# Reshaping a minibinder against a Stenotrophomonas helix-turn-helix protein

The starting design is a 77-residue minibinder: PLSRADFERLRRRAREKARGNGGVVSARDMREVLRIIRRASLSDSPTVRSIARIVERRGEVPADVVVDFLREVEAEQ

Its target is a helix-turn-helix domain-containing protein from Stenotrophomonas: MFVVWSKYYVRDRLGLQTDSQLAKLFGVSRSAVSQWPRNGMIPPLRRYMLQQQYPMLFPSEEPEDGGDSAD

Predicted structure:
């Protein structure tokens, strides 16, 4: 149902229900989260942060550069 | 505080450095960016602290992440 990496996809995986909760997680304003595209991915910085902070929920894509070849 | 032109210059420089380094900004270049930001603005924003920890752990940061980081920092000023 949710677009992969949309704010709704992220909220669902983290068990969060509001933009305010998501904003608190990233340390940004709720307004900033509210303005993220509804039908697009959250910003690259925030995707990268989630992959680093919650690798079990947001595994790195591996194929490219990110600490890859070893596996 | 950094001007819009300063942030554009930092983003351009990050892309240049990444182009010569497999699409990633090295830890050395990233620490330089962080030093500039911390000197010019509130250094302890959660965004700045989070990226600093990532640089310590991984060493390098993909160019698109650095560019987006700079846009976020600019918006926070």
């Amino acid at each position: 149902m949710f677009v992969v990496w949309s704010k709704y996809y992220v909220r669902d995986r983290l068990g969060l229900q509001t933009d305010s909760q998501l904003a608190k997680l990233f340390g940004v304003s709720r307004s900033a989260v509210s303005q993220w595209p509804r039908n697009g991915m959250i910003p690259p910085l925030r995707r990268y942060m989630l992959q680093q902070q919650y690798p079990m929920l947001f595994p790195s894509e591996e194929p490219e550069d990110g600490g890859d070849s070893a596996d | 505080p950094l001007s819009r032109a300063d942030f554009e210059r930092l983003r351009r420089r990050a892309r240049e450095k990444a182009r010569g380094n497999g699409g990633v900004v090295s830890a050395r270049d990233m620490r330089e960016v962080l030093r500039i930001i911390r000197r010019a603005s509130l250094s302890d924003s959660p965004t700045v602290r989070s990226i600093a920890r990532i640089v310590e752990r991984r060493g390098e940061v993909p160019a698109d992440v650095v560019v987006d980081f700079l846009r976020e920092v600019e918006a926070e000023q």

The binder presents helices 3 and 4 and the loop between them. Its S50, I54, P62, V65, D68 and F69 cover a patch formed by target P44, L45, Y48, M49 and Q52, while its P46 rests on target G27. Binder T47 and E72 make polar contacts with target R46, as binder R57 and R58 do with target Q52.

Every structure and binding verdict here comes from computation, not measurement. Each mutant makes replacements in the template, the best binder so far.

## Mutant 1

Would the binder hold the target more firmly with P62->S? No, far less firmly, by prediction.

The loop proline lies against target Y48, and with serine the binder has no reliable placement. Proline probably supplies both a nonpolar surface for the aromatic ring and stiffness for the loop.

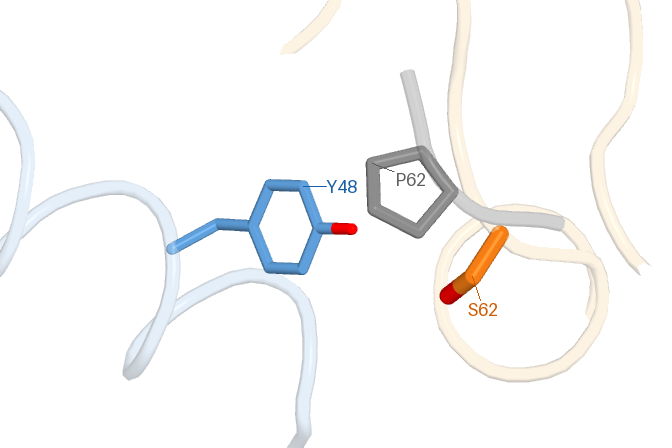
P62->S beside target Y48, with the old side chain gray, the new one orange and target residues blue. Each close-up shows one of several predicted models, with close polar atoms joined by dashes; the text follows the consensus of the predictions, so the two can differ.

## Mutant 2

Should we expect R58->S to boost binding? No, expect about the same, so the template stays.

In helix 3, arginine leans on target Q52 and hydrogen-bonds to it, whereas serine only grazes target Y48 and Q52. The arginine's contacts appear dispensable.

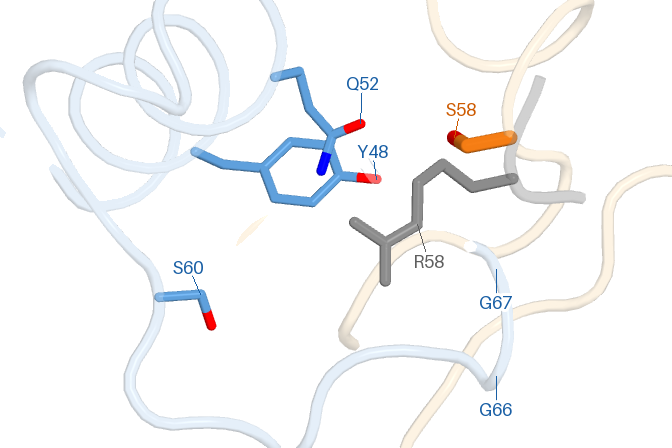
R58->S with target Y48 and Q52.

## Mutant 3

Does V24->K/I54->L/V65->F bind more tightly than the template? No, it is predicted to bind far less tightly.

Binder V24, in a loop, has no lasting target contact, but I54 meets target Y48, M49 and Q52, and binder V65 meets target L45 and Y48. The mutant finds no convincing fit. Reshaping this nonpolar face may be responsible, though no replacement is tested alone.

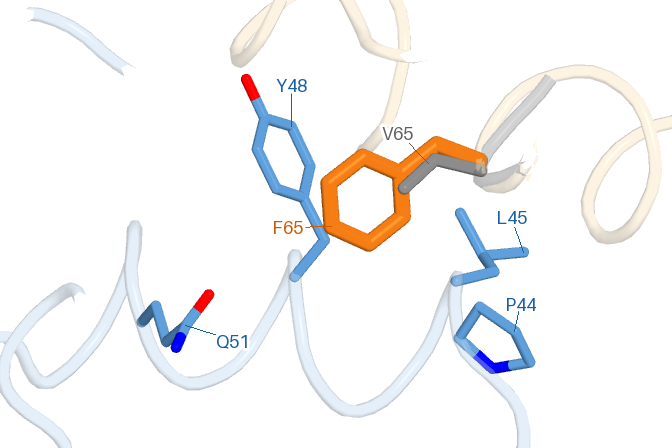
V65->F laid onto the template's pose, with target P44, L45, Y48 and Q51.

## Mutant 4

Briefly, what does R57->Q do to binding? It has essentially no predicted effect and is not kept.

Arginine in helix 3 hydrogen-bonds to the backbone of target Q52, while glutamine makes no persistent contact. That bond seems to add little.

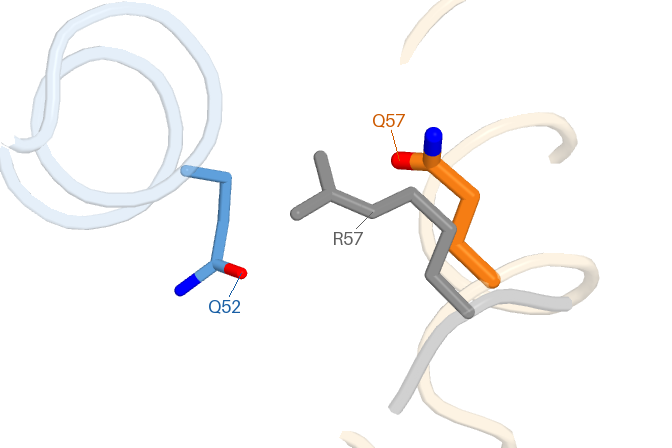
R57->Q with target Q52.

## Mutant 5

E72->M makes a better binder than the template: agree or disagree? Disagree; its computed binding is far worse.

Glutamate in helix 4 forms a salt bridge with target R46. Uncharged methionine cannot, which may explain why this mutant has no dependable pose.

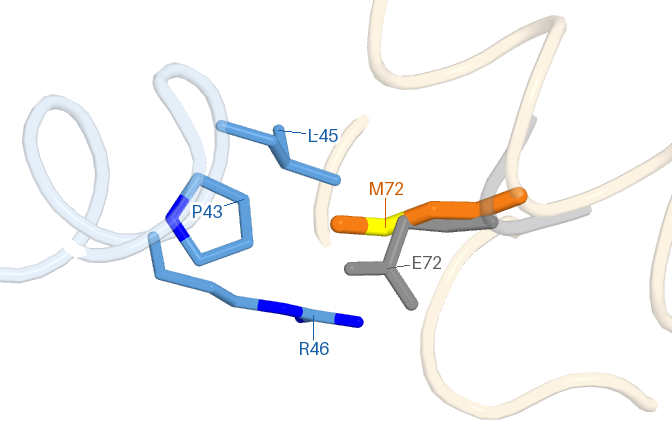
E72->M with target P43, L45 and R46.

## Mutant 6

Would R53->S give the binder a firmer hold? No, the modelled hold is about as firm as before, and the template stays.

Neither residue at this helix 3 position steadily engages the target. Elsewhere, binder I51 gains contact with target L45, while binder R57 and R58 let go of target Q52, again suggesting that their bonds matter little.

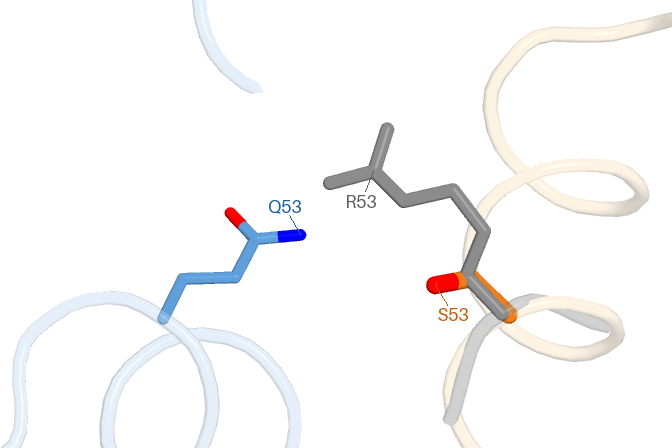
R53->S with target Q53.

## Mutant 7

Should we expect a boost in binding from D68->M? No, expect a decline.

Aspartate in helix 4 nestles against target P44 and L45 and hydrogen-bonds to the latter's backbone. With methionine, docking becomes uncertain. A long nonpolar side chain is probably a poor partner for that backbone.

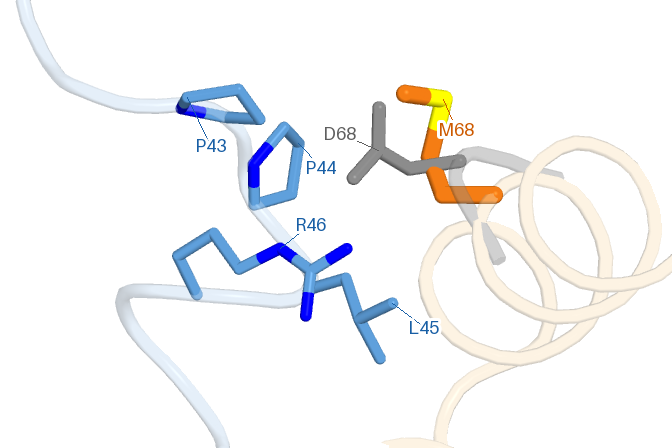
D68->M with target P43, P44, L45 and R46.

## Mutant 8

Does P62->V/V65->W/D68->M bind more tightly than the template? No, far less tightly in the prediction.

The original residues together cover target P44, L45 and Y48, and no trustworthy pose survives their replacement. D68->M is already unfavorable alone. Losing proline and inserting bulky tryptophan may add to the harm.

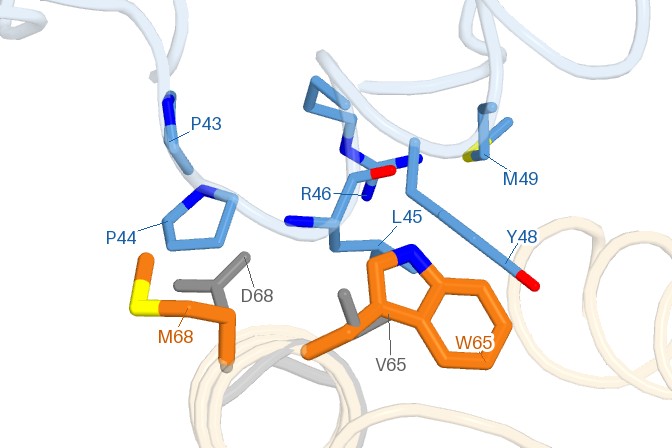
V65->W/D68->M laid onto the template's pose, with target residues including P44, L45 and Y48.

## Mutant 9

In short, how does E60->K/P62->E/E76->D affect binding? It is predicted to impair it.

In the binder's loop, E60 brushes target Y48 and P62 sits against it, while E76 in helix 4 has no stable contact. The mutant cannot be placed reliably. Proline loss is a plausible cause, given mutant 1, but the charge changes could contribute.

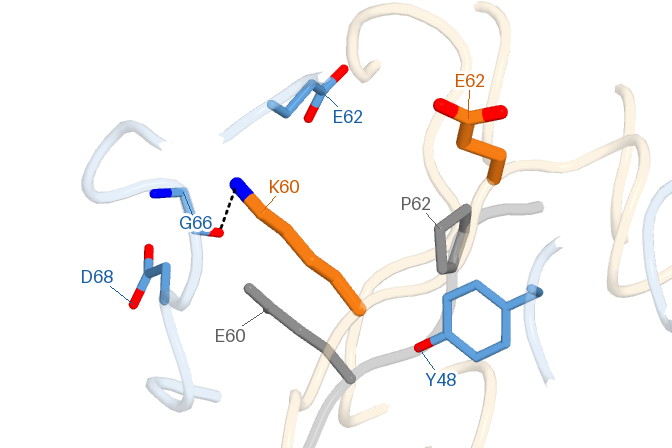
E60->K/P62->E with the target's Y48, E62, G66 and D68.

## Mutant 10

D64->L improves on the template: agree or disagree? Disagree; modelled binding is worse.

This helix 4 aspartate only skims target P44, yet leucine leaves the pose unresolved. So light a contact does not explain the decline.

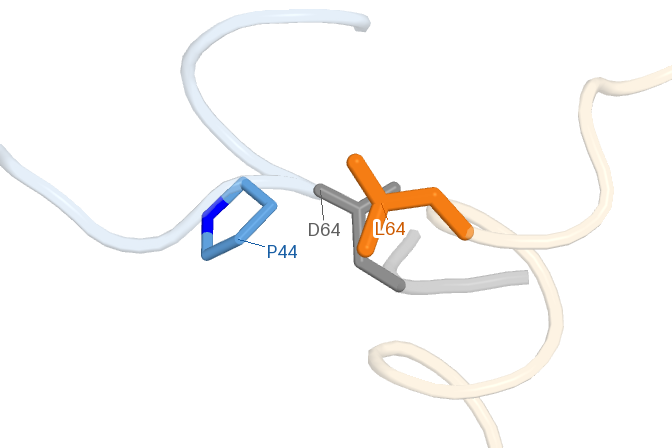
D64->L with target P44.

## Mutant 11

Would the binder grip more firmly with P46->S? Yes, a firmer grip is predicted, and this becomes the template.

Serine in helix 3 keeps proline's contact with target G27 and adds a hydrogen bond to that loop residue's backbone, a likely source of the gain. Binder R57 meanwhile loses its bond to target Q52.

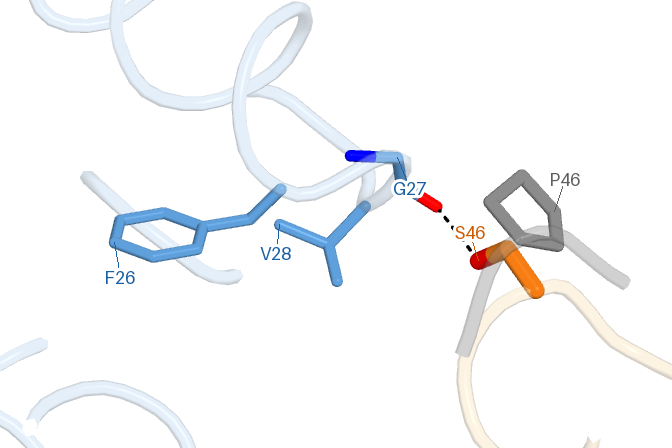
P46->S with target F26, G27 and V28.

## Mutant 12

Should we expect I36->V/S46->A/D68->S to boost binding? Yes, a large boost is predicted, and all three replacements enter the template.

Position 36, in helix 2, has no steady target contact before or after. Binder A46 still touches target G27 but gives up the hydrogen bond. Binder S68 no longer touches target P43, yet keeps contact with target P44 and L45, including the backbone bond. Binder E72 now reaches target P43. A smaller, neutral residue at 68 may make that bond at less cost in shed water, but the credit cannot be assigned to one replacement.

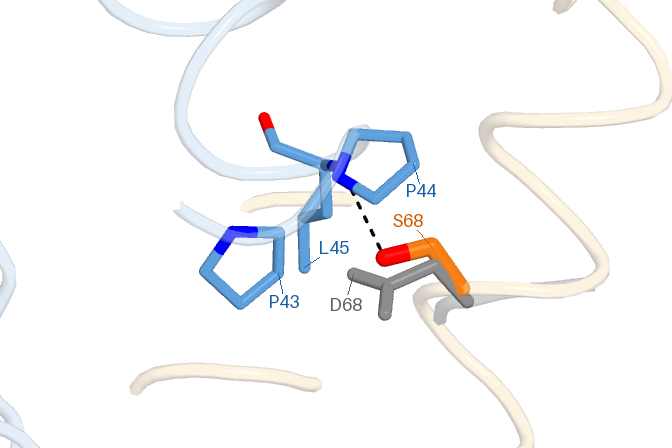
D68->S with target P43, P44 and L45.

## Mutant 13

Does S68->L bind more tightly than the template? No, computed binding is far weaker.

Leucine still meets target P44 and L45, but its side chain cannot make the backbone hydrogen bond. The pose shifts: helix 3 gains contacts with target M49 and Q52, while binder V65 leaves target L45 and binder E72 leaves target P43. The site appears to need a short, polar side chain.

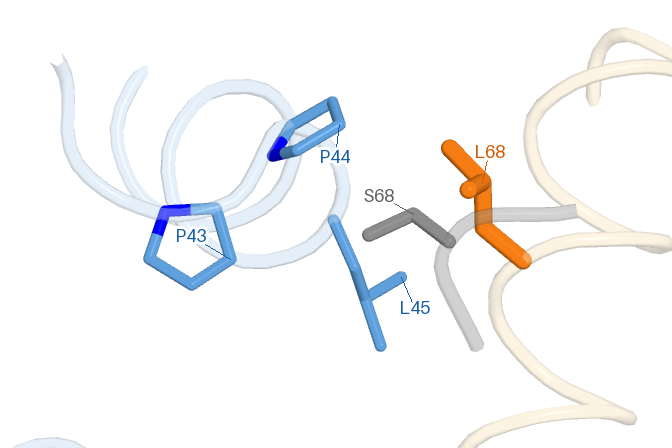
S68->L with target P43, P44 and L45.

## Mutant 14

Briefly, what does E72->M do to binding in this template? It greatly impairs predicted binding.

Methionine lies against target P43, L45 and R46, but the salt bridge to R46 is gone. Nonpolar contact apparently cannot make up for the charge pair.

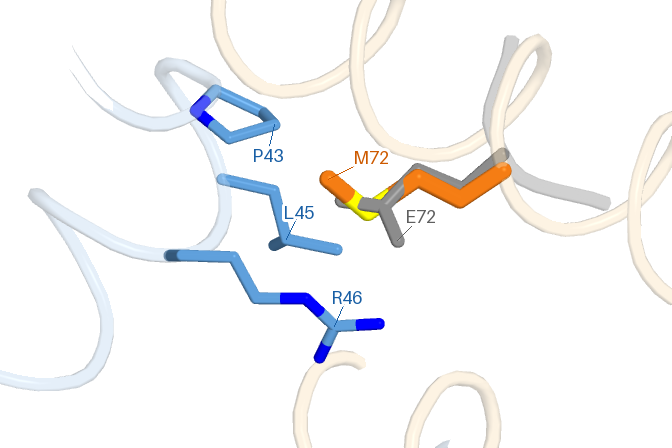
E72->M with target P43, L45 and R46.

## Mutant 15

V65->D/S68->D/E72->M binds better than the template: agree or disagree? Disagree; it is predicted to bind far worse.

No credible pose emerges. Besides removing the salt bridge to target R46, the mutant puts a charge where valine meets target L45 and Y48, and restores another at binder position 68. E72->M is very damaging alone, so the others' share is unclear.

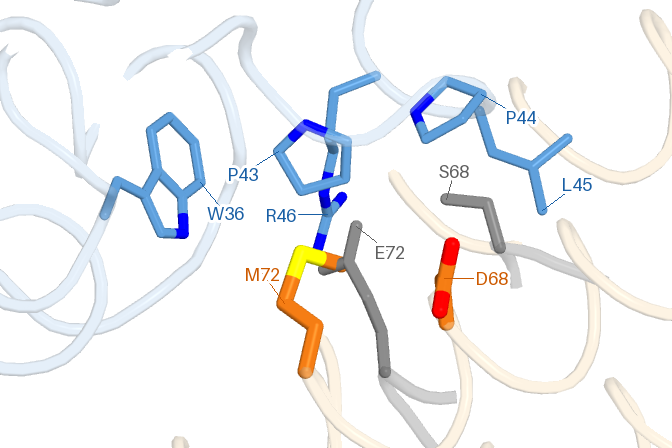
S68->D/E72->M with target W36, P43, P44, L45 and R46.

## Mutant 16

Would the binder hold on more firmly with E72->L? No, a far weaker hold is expected.

Glutamate touches target P43 and pairs with target R46, whereas leucine yields no settled placement. As with methionine, the missing polar partner for arginine is the probable cause.

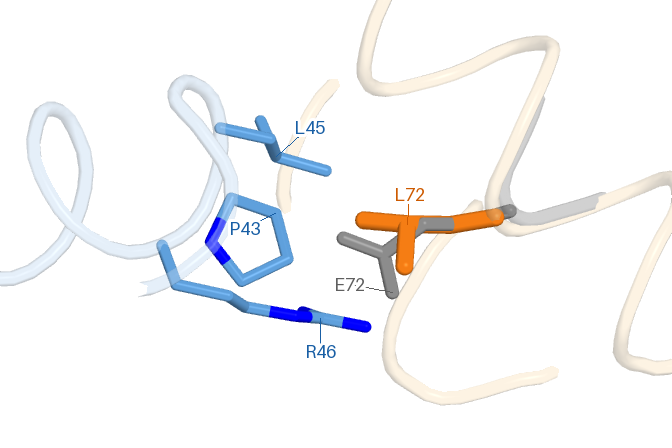
E72->L with target P43, L45 and R46.

## Mutant 17

Should we expect E72->N to strengthen binding? No, expect a decline.

Asparagine touches target L45 instead of P43 and trades the salt bridge with target R46 for a hydrogen bond. Binder I51 and I54 gain contacts with target L45 and Q52 respectively, while binder S50 loses target M49. The decline is milder than with methionine or leucine, suggesting that a neutral hydrogen bond partly substitutes for the charge pair.

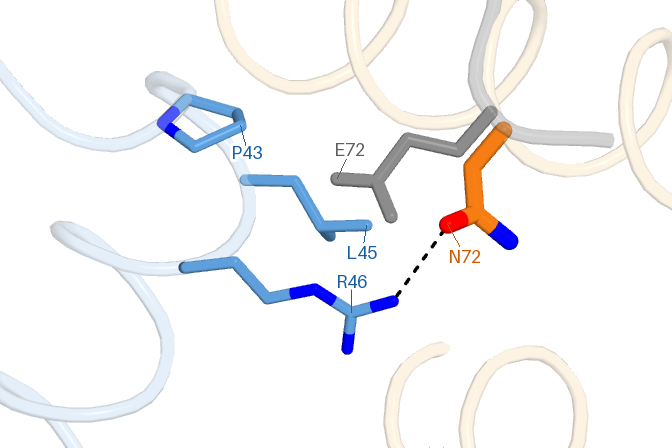
E72->N with target P43, L45 and R46.

## Mutant 18

Does S50->F bind more tightly than the template? Yes, more tightly by prediction, and the replacement is kept.

Serine in helix 3 touches only target M49, whereas phenylalanine spreads across target L45, Y48, M49 and Q52. Binder I51 also gains target L45, and binder I54 gains target Q52. The ring probably helps by burying more of this largely nonpolar helical surface.

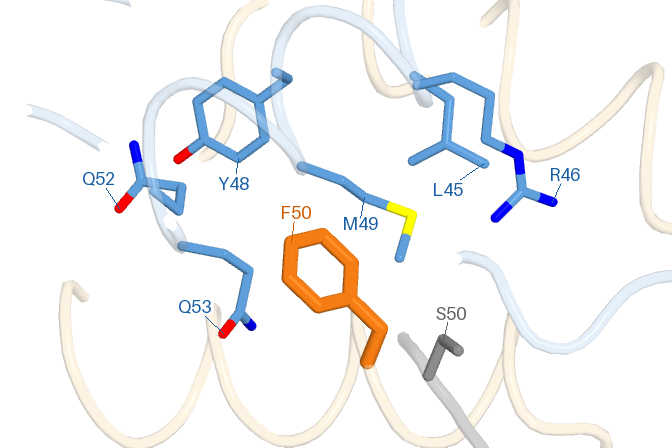
S50->F with target residues including L45, Y48, M49 and Q52.

## What this target wants

The best design carries I36->V/P46->A/S50->F/D68->S relative to the start: PLSRADFERLRRRAREKARGNGGVVSARDMREVLRVIRRASLSDSATVRFIARIVERRGEVPADVVVSFLREVEAEQ

Its interface is modelled with confidence, and its predicted binding is far better than the starting design's.

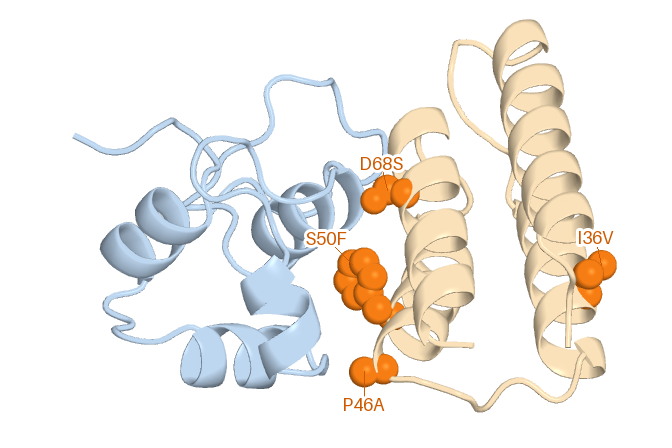
The final complex, with the target pale blue, the binder pale orange and side chains that differ from the start as orange spheres.

The predictions favor nonpolar cover for target L45, Y48 and M49, supplied by an aromatic ring at binder position 50 together with I51, I54, P62, V65 and F69. Beside it, they favor glutamate at 72 to pair with target R46, which binder T47 also hydrogen-bonds, and a short polar residue at 68, such as serine, to bond with the backbone of target L45. Small side chains at binder position 46 appear to suit target G27, while binder arginines 53, 57 and 58 each seem replaceable.

The predictions disfavor removing the charge at binder position 72, putting leucine or methionine at 68, replacing P62, or putting leucine at 64. Bulky or charged residues at 65 also look risky, although they appear only alongside other replacements.